Mutating a minibinder against a DUF1775 protein

The target is a DUF1775 domain-containing protein from Caulobacteraceae, or possibly one domain of it: MNRFTAMALALVLLPVTAQAHVTVSPSESTPGKTETYTFNVPTEGKSPTTTVELEVPPEMTIVSVNGPETAYTLTKSADRIVGVTWRVNIPPGGRQQLVVVARNPTEPSFGVQWKVHQRFADGTSADWIDPPPARPAPRTRVLPK

The starting design is a 75-residue helical minibinder: LEGLESKVDPDASPATRRYFFRLLRSLRRMQREGLSYKAILAFFHAQYAATDDPAEKASVTAIGFEVDQEAKRSQ

The two are predicted to dock like this:
């Protein structure tokens, strides 16, 4: 008659859950500059990312979007680009860089918020839009040197 | 603009911590005096420009960001 004690082993794997945030680079720029902004979009979880939607901050003026026109659509209000929506296929554990060229505001800002909506193939979403409980928005400080 | 005390860098030096809380006291005084968000933000932009210390600039930015966000919510 064999007894097996159920092993309650607390496996001490340090949870190196990469905080796989959507980020923007640069995080610091200067007033009035035309700057190239790179969004790094990771797929955290089991479902691929299929759509990335950027709400253009009211402080920023989009000049162009890098990449083939078939990869994104623009949302405009009058002559102003107010949204950029990329069609992507970012597998679990993958990441993709999405690039815009934008003119910074002439007024300084302690933090321009780049609100991003991430949609997955399974119909779920991650919203990088602040404030909590929503995920943090990517930010750029626009301050004089 | 509640809870800003928690925005201090937990690894800040004692001098940086004193600077941060001095900024926070200035914010609270300006709020009590009824200054507009525009005037309060002008103060923080001036503090940013007045220092070359990266830790002090980071302190100004941490508080200034929260004031700026609150100003946008109140519009």
């Amino acid at each position: 008659m064999n007894r097996f004690t159920a092993m309650a082993l607390a496996l001490v794997l340090l949870p190196v859950t990469a905080q796989a945030h959507v980020t923007v680079s640069p995080s610091e720029s200067t007033p009035g500059k035309t700057e190239t902004y790179t969004f790094n979009v990771p797929t955290e979880g089991k479902s691929p990312t299929t759509t990335v939607e950027l709400e253009v901050p009211p402080e920023m003026t989009i000049v162009s979007v890098n990449g083939p026109e078939t990869a994104y659509t623009l949302t405009k209000s009058a002559d102003r680009i107010v949204g950029v929506t990329w069609r992507v296929n970012i597998p679990p554990g993958g990441r993709q860089q999405l690039v815009v060229v934008a003119r910074n505001p002439t007024e300084p800002s302690f933090g321009v918020q780049w609100k991003v909506h991430q949609r997955f193939a399974d119909g779920t979403s991650a919203d990088w839009i602040d404030p909590p409980p929503a995920r943090p928005a990517p930010r750029t400080r626009v301050l004089p040197k | 603009l509640e809870g800003l005390e928690s925005k201090v860098d937990p690894d800040a030096s004692p001098a940086t911590r004193r600077y941060f809380f001095r900024l926070l006291r200035s914010l609270r005084r300006m709020q009590r005096e009824g200054l507009s968000y525009k005037a309060i933000l002008a103060f923080f932009h001036a503090q940013y420009a007045a220092t070359d210390d990266p830790a002090e600039k980071a302190s100004v930015t941490a508080i200034g960001f929260e004031v700026d966000q609150e100003a946008k919510r109140s519009q």

The site is made of target loops. The binder's second helix (Leu41, Phe44, His45) and third helix (Val60, Thr61, Phe65) meet the target's Phe110. Nearby, binder Tyr48 rests against target Leu143, and binder Lys72 forms a salt bridge with target Glu59. All structures and binding changes here are computed, not measured in the lab. Each design is made from, and compared with, the best so far, called the parent sequence.

Predicted binding under Val60→Ile and Phe65→Met is improved. Ile60 touches the target's Phe110 as valine did. Met65 also stays on Phe110, but trades the target's Gly111 and Arg139 for Arg141. Both side chains remain hydrophobic, as suits an aromatic neighbor, though neither can be credited alone. This becomes the parent sequence.

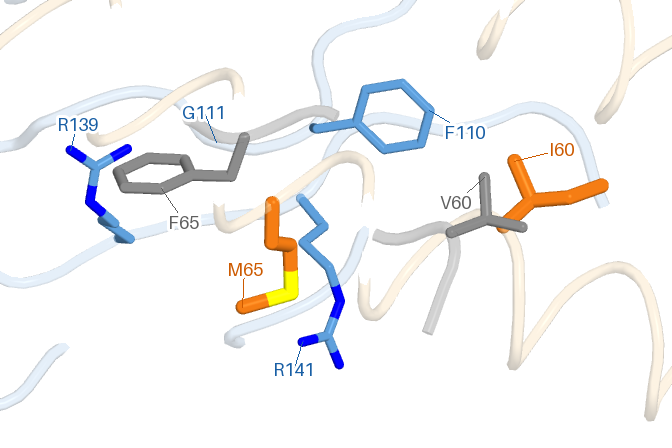
Phe65→Met and Val60→Ile beside target Phe110, Gly111, Arg139 and Arg141, with old side chains gray, new ones orange and target residues blue. Dashes in these pictures mark polar contacts in a single prediction; some don't hold up in repeat predictions, and the text doesn't count them.

His45→Arg, Met65→Ile and Lys72→Tyr leave the design a much weaker binder in the prediction, with no reliable placement on the target. His45 lay along target residues Pro108 to Phe110, and Lys72 hydrogen-bonded to the backbone of target Gly111. A charge at the first position or a rigid ring at the second may fit poorly.

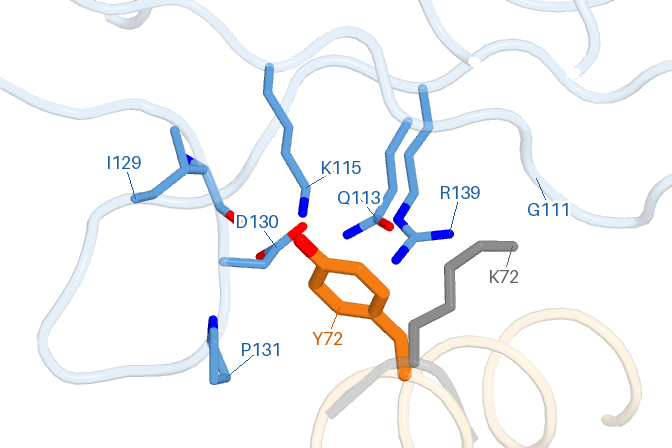
Lys72→Tyr, overlaid on the parent's pose, near target Gly111, Gln113 and Arg139.

Let's talk about Phe44→Tyr with Gly64→Ser. The pair badly hurts predicted binding, and the binder's position becomes uncertain. Phe44 pressed against the target's Phe110, while Gly64 only grazed it. Each mutation adds a hydroxyl, which could be costly to bury beside that ring.

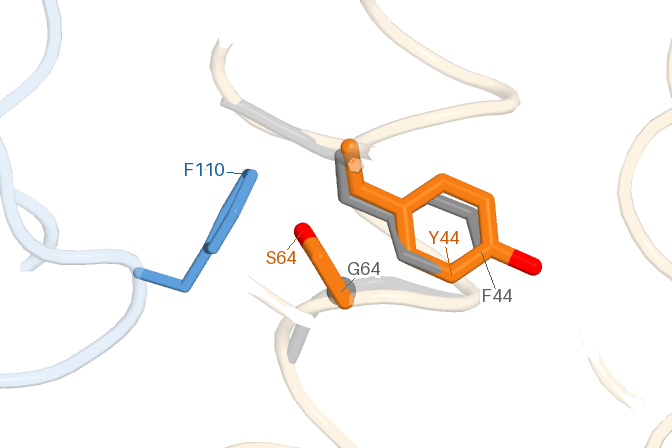
Phe44→Tyr and Gly64→Ser, overlaid on the parent's pose, beside target Phe110.

Modelled binding under Gly64→Met, Met65→Phe and Asp68→Phe is severely impaired, and no dependable complex emerges. Losing Asp68 removes a salt bridge to the target's Arg139, and three bulky side chains may crowd this stretch of the third helix.

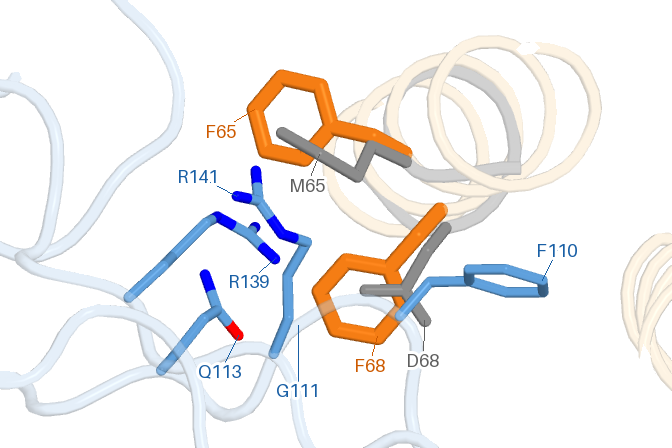
Asp68→Phe and Met65→Phe, overlaid on the parent's pose, near target Phe110, Arg139 and Arg141.

Phe44→Tyr, Lys57→Leu and Met65→Leu leave an expected binder that is far weaker and has no settled position. Lys57 only brushed the target's Lys145, so the changes to residues 44 and 65, both against target Phe110, seem likelier causes.

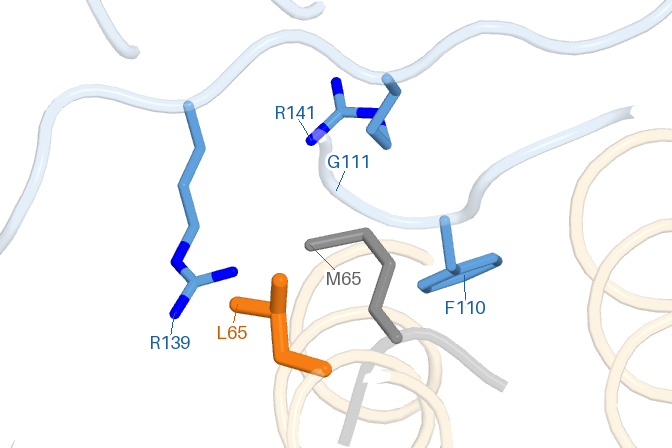
Met65→Leu near target Phe110, Gly111, Arg139 and Arg141.

Consider Leu41→Trp with Met65→Gln. These greatly hurt predicted binding. Trp41 reaches beyond the target's Phe110 to its Pro108 and Leu143, and Gln65 hydrogen-bonds to the Phe110 backbone. However, the binder shifts, and its His45 leaves target residues Pro108 to Phe110. New contacts need not make up for those they displace.

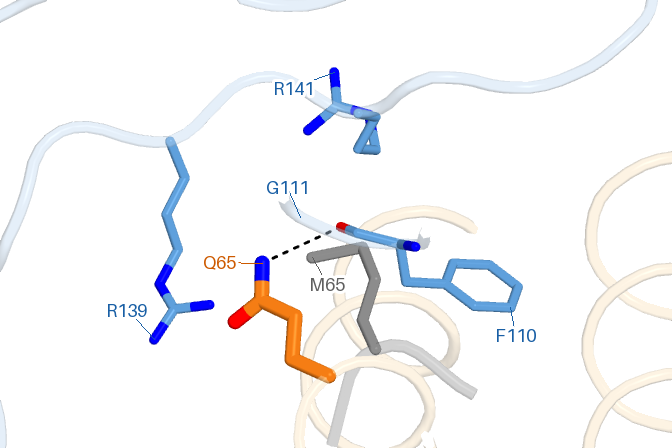
Met65→Gln near target Phe110, Gly111, Arg139 and Arg141.

Computed binding under Phe44→Tyr, Tyr48→Gln and Gln69→His is sharply impaired, with no trustworthy binding mode. Tyr48 lay against the target's Leu143 and Pro144 and hydrogen-bonded to the latter's backbone, a role the shorter glutamine may not fill. Gln69 touched target Arg139, and Tyr44 is again a suspect.

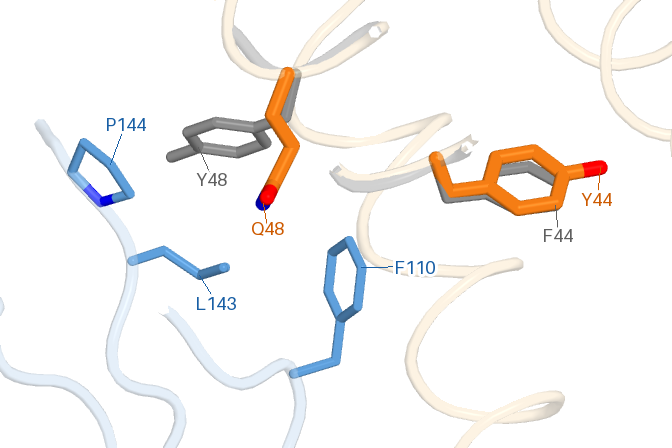
Tyr48→Gln and Phe44→Tyr, overlaid on the parent's pose, near target Phe110, Leu143 and Pro144.

His45→Trp and Gly64→Leu leave the design a far weaker predicted binder that cannot be placed with confidence. Both enlarge residues bordering the target's Phe110. Serine, methionine and leucine at binder position 64 have each accompanied a large loss, suggesting little room there.

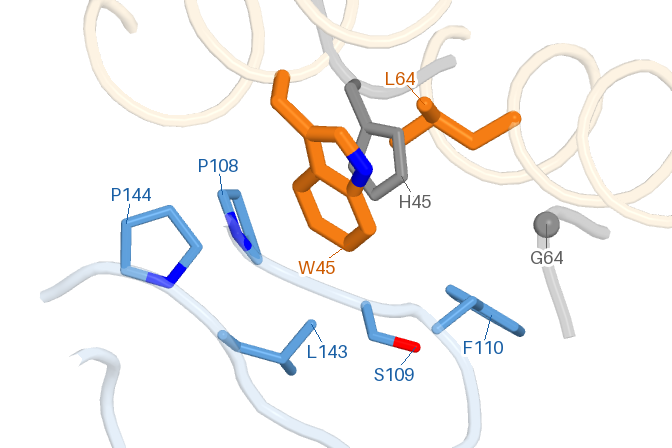
His45→Trp and Gly64→Leu near target Pro108, Ser109, Phe110, Leu143 and Pro144.

Let's talk about Ser26→Ala, Ile60→Thr and Met65→Phe. They hurt modelled binding heavily. Residue 26, in the first helix, has no lasting target contact. Thr60 still touches target Phe110, now with a polar side chain, and Phe65 regains its starting contacts. Meanwhile, binder Tyr48 loses target Pro144, and binder Asp68 gives up its salt bridge to target Arg139 and lies near target Glu59, a like charge. Any of these could contribute.

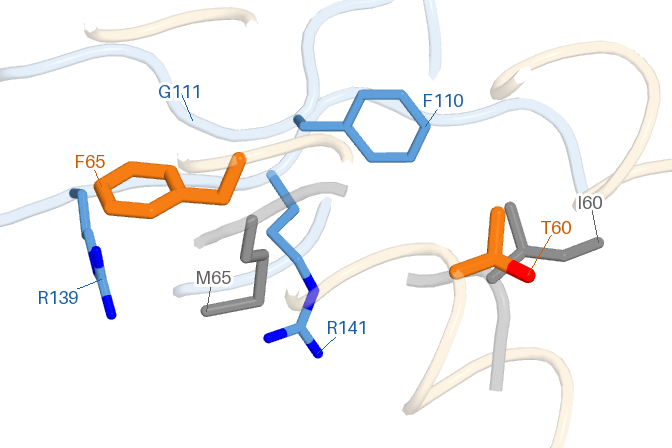
Met65→Phe and Ile60→Thr near target Phe110, Gly111, Arg139 and Arg141.

Predicted binding under Val8→Leu and Ile60→Val is improved. Residue 8 lies in a loop without lasting target contact, and the restored Val60 meets target Phe110 as isoleucine did. The contacts do not explain the gain. This becomes the parent sequence, retaining Met65.

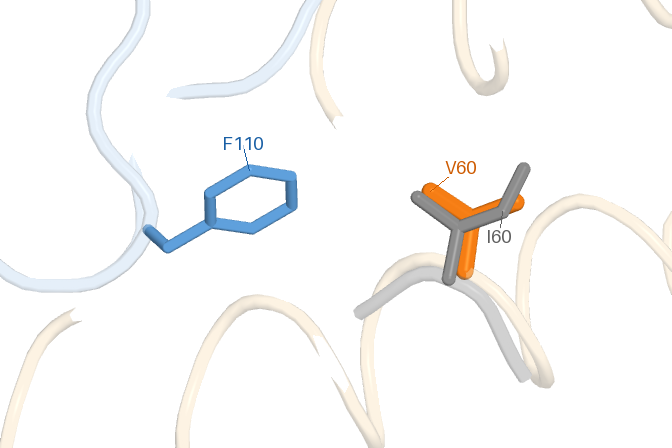
Ile60→Val beside target Phe110.

Lys57→Asp and Lys72→Ser leave a much weaker binder in the model, with its placement unresolved. Lys57 had little contact to lose, but serine is probably too short to reach the target's Gly111 and Gln113 as Lys72 did.

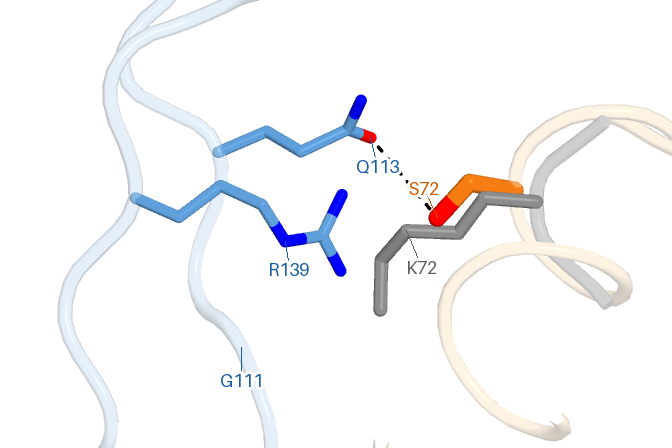
Lys72→Ser near target Gly111, Gln113 and Arg139.

Take Asp68→Lys, Lys72→Phe and Arg73→Gln. They hurt predicted binding. Lys68 touches the target's Phe110 and Gly111 but cannot keep the salt bridge to its Arg139. Phe72 lies against target Gly111, Gln113 and Arg139 without lysine's hydrogen bond, and Gln73 keeps target Pro131 but loses Pro132. Nonpolar contact seems a poor substitute for the lost polar bonds.

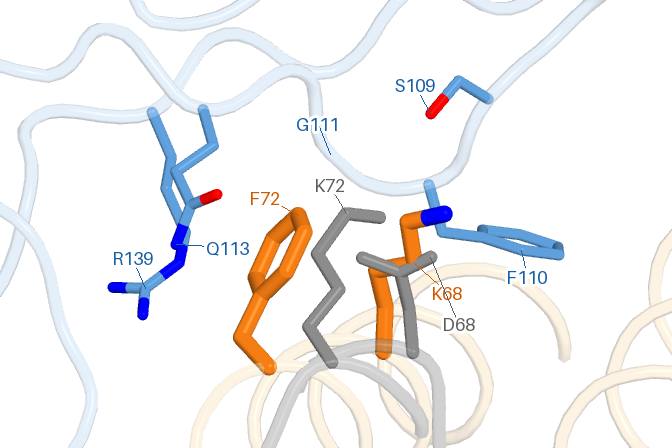
Lys72→Phe and Asp68→Lys near target Ser109, Phe110, Gly111, Gln113 and Arg139.

Expected binding under Phe44→Gln, Gly64→Leu and Lys72→Asn is greatly impaired, and no convincing complex forms. The design removes a ring from beside the target's Phe110, adds bulk next to it and shortens the side chain that reached target Gly111. These effects cannot be separated.

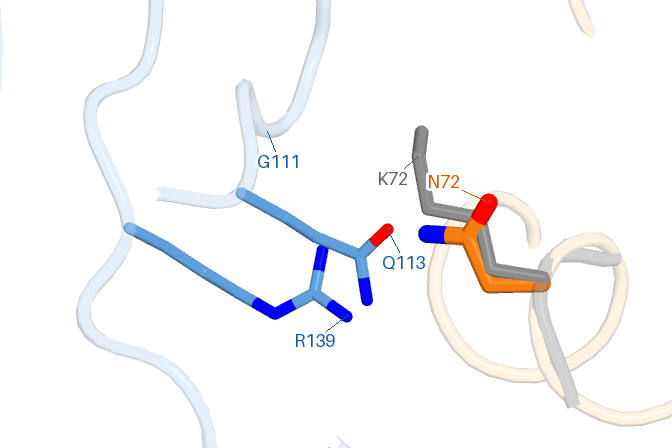
Lys72→Asn, overlaid on the parent's pose, near target Gly111, Gln113 and Arg139.

Ala15→Ser, His45→Phe and Met65→Phe leave the design a stronger predicted binder. Ser15, in the first helix, has no lasting target contact. Phe45 keeps histidine's contacts with target Pro108 to Phe110 and adds Leu143 and Pro144, a largely nonpolar surface that suits its ring. Phe65 spans target Phe110, Gly111, Gln113 and Arg139. The binder shifts, and its Tyr48 leaves target Pro144 to hydrogen-bond with target Glu28 and Arg141. The two rings plausibly drive the gain, though neither is tested alone. This becomes the parent sequence.

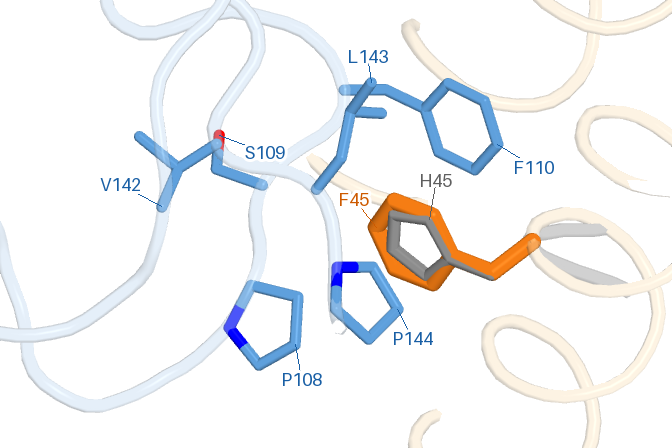
His45→Phe, with the old binder overlaid on the new pose, near target Pro108, Ser109, Phe110, Leu143 and Pro144.

Let's talk about Leu41→Tyr with Phe45→Thr. They severely hurt computed binding. Tyr41 adds hydrogen bonds to the target backbone from Pro108 to Phe110, but the small Thr45 loses target Ser109, Leu143 and Pro144. Binder Tyr48 also lets go of target Arg141. The new bonds apparently cannot repay these losses.

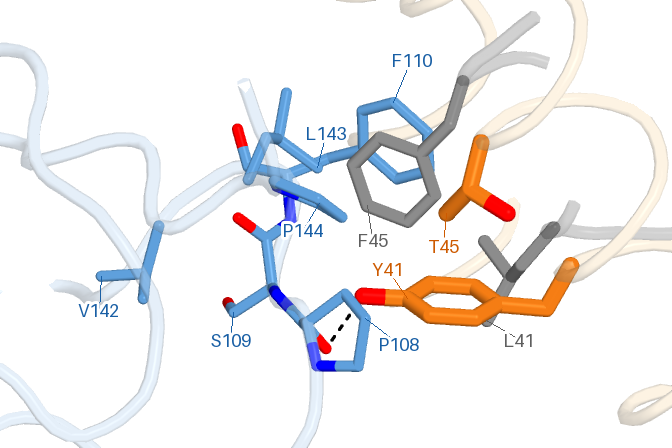
Phe45→Thr and Leu41→Tyr near target Pro108, Ser109, Phe110, Leu143 and Pro144.

Predicted binding under Leu41→Arg and Phe65→Ile is strongly impaired. Arg41 gains a salt bridge to target Glu107 and a hydrogen bond to the target's Pro108 backbone, but leaves Phe110. Ile65 loses target Gly111 and Gln113, and binder Lys72 loses its hydrogen bond to target Ser109. Covering Phe110 may matter more than an added charge pair.

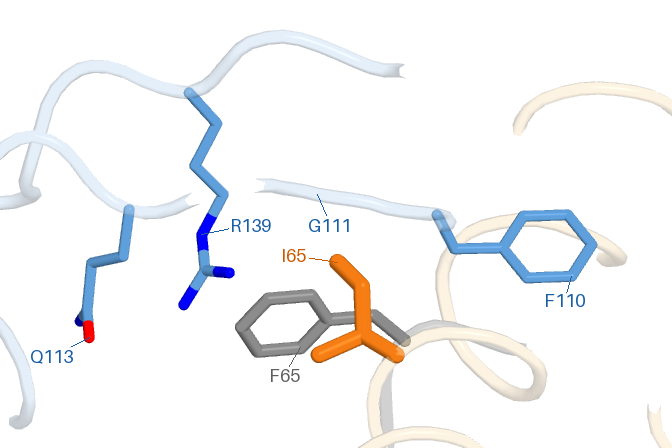
Phe65→Ile near target Phe110, Gly111, Gln113 and Arg139.

Phe45→Leu, Phe65→Ala and Asp68→Glu leave a far weaker modelled binder. Leu45 keeps only the target's Pro108 and Phe110, and Ala65 only Phe110. Glu68 retains aspartate's hydrogen bonds to target Ser109 and the Phe110 backbone, but approaches the like-charged target Glu59. Binder Tyr48 loses its bonds to target Glu28 and Arg141. Being hydrophobic seems insufficient at positions 45 and 65 without enough reach.

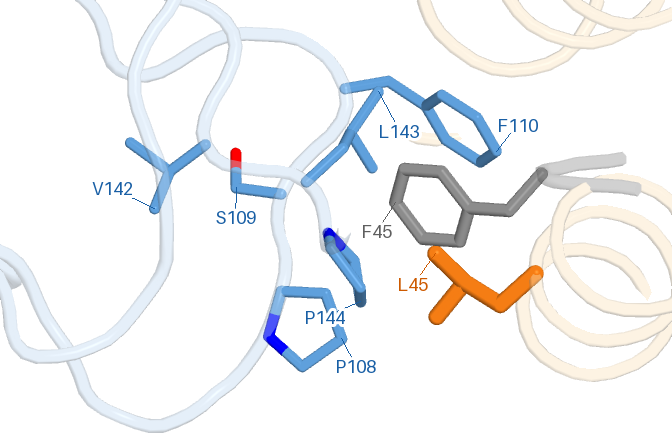
Phe45→Leu near target Pro108, Ser109, Phe110, Leu143 and Pro144.

Now consider Phe45→Asn, Tyr48→Glu and Asp68→Lys. They badly hurt predicted binding and leave the binder's position in doubt. Both rings that covered target Leu143 become polar side chains, Glu48 could repel target Glu28, and lysine cannot accept hydrogen bonds as Asp68 did.

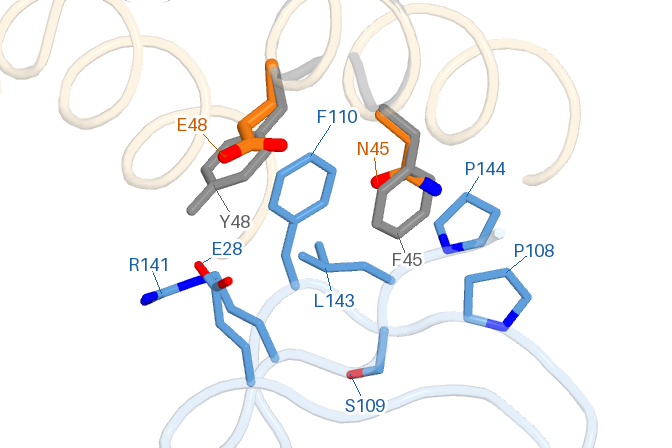
Phe45→Asn and Tyr48→Glu, overlaid on the parent's pose, near target Glu28, Phe110, Arg141 and Leu143.

The best design is the one made by Ala15→Ser, His45→Phe and Met65→Phe: LEGLESKLDPDASPSTRRYFFRLLRSLRRMQREGLSYKAILAFFFAQYAATDDPAEKASVTAIGFEVDQEAKRSQ

It is predicted to bind far better than the start, with a confidently modelled interface. Since positions 60 and 65 have reverted, it differs only by Val8→Leu, Ala15→Ser and His45→Phe, and of these only Phe45 makes lasting target contact.

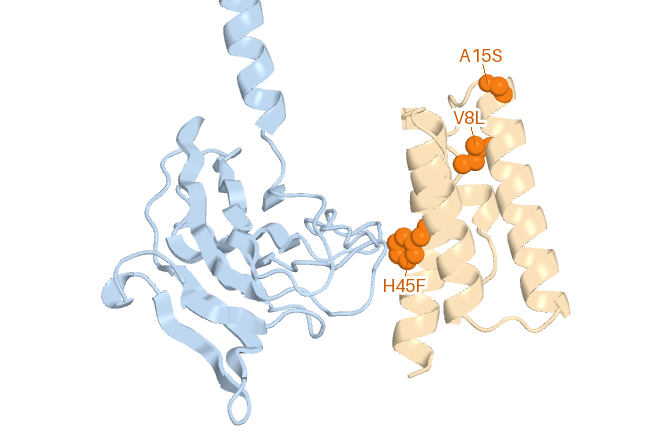
The final complex, with the target pale blue, the binder pale orange and side chains that differ from the start as orange spheres.

For this target, the predictions favor a hydrophobic pocket around its Phe110, built from binder Leu41, Phe44, Phe45, Val60 and Phe65, with glycine at 64. Position 45 does best with phenylalanine, which also reaches target Leu143 and Pro144. Positions 60 and 65 appear more forgiving, as isoleucine and methionine, respectively, feature in predicted gains. At the rim, the predictions favor binder Tyr48 bonding to target Glu28 and Arg141, binder Asp68 bonding to target Ser109 and the Phe110 backbone, and binder Lys72 pairing with target Glu59.

They disfavor larger residues at 41, polar ones at 44 or 60, any side chain at 64, small ones at 45 or 65, and replacements for the three rim residues. Because every design combines mutations, these preferences are inferred from patterns rather than isolated effects.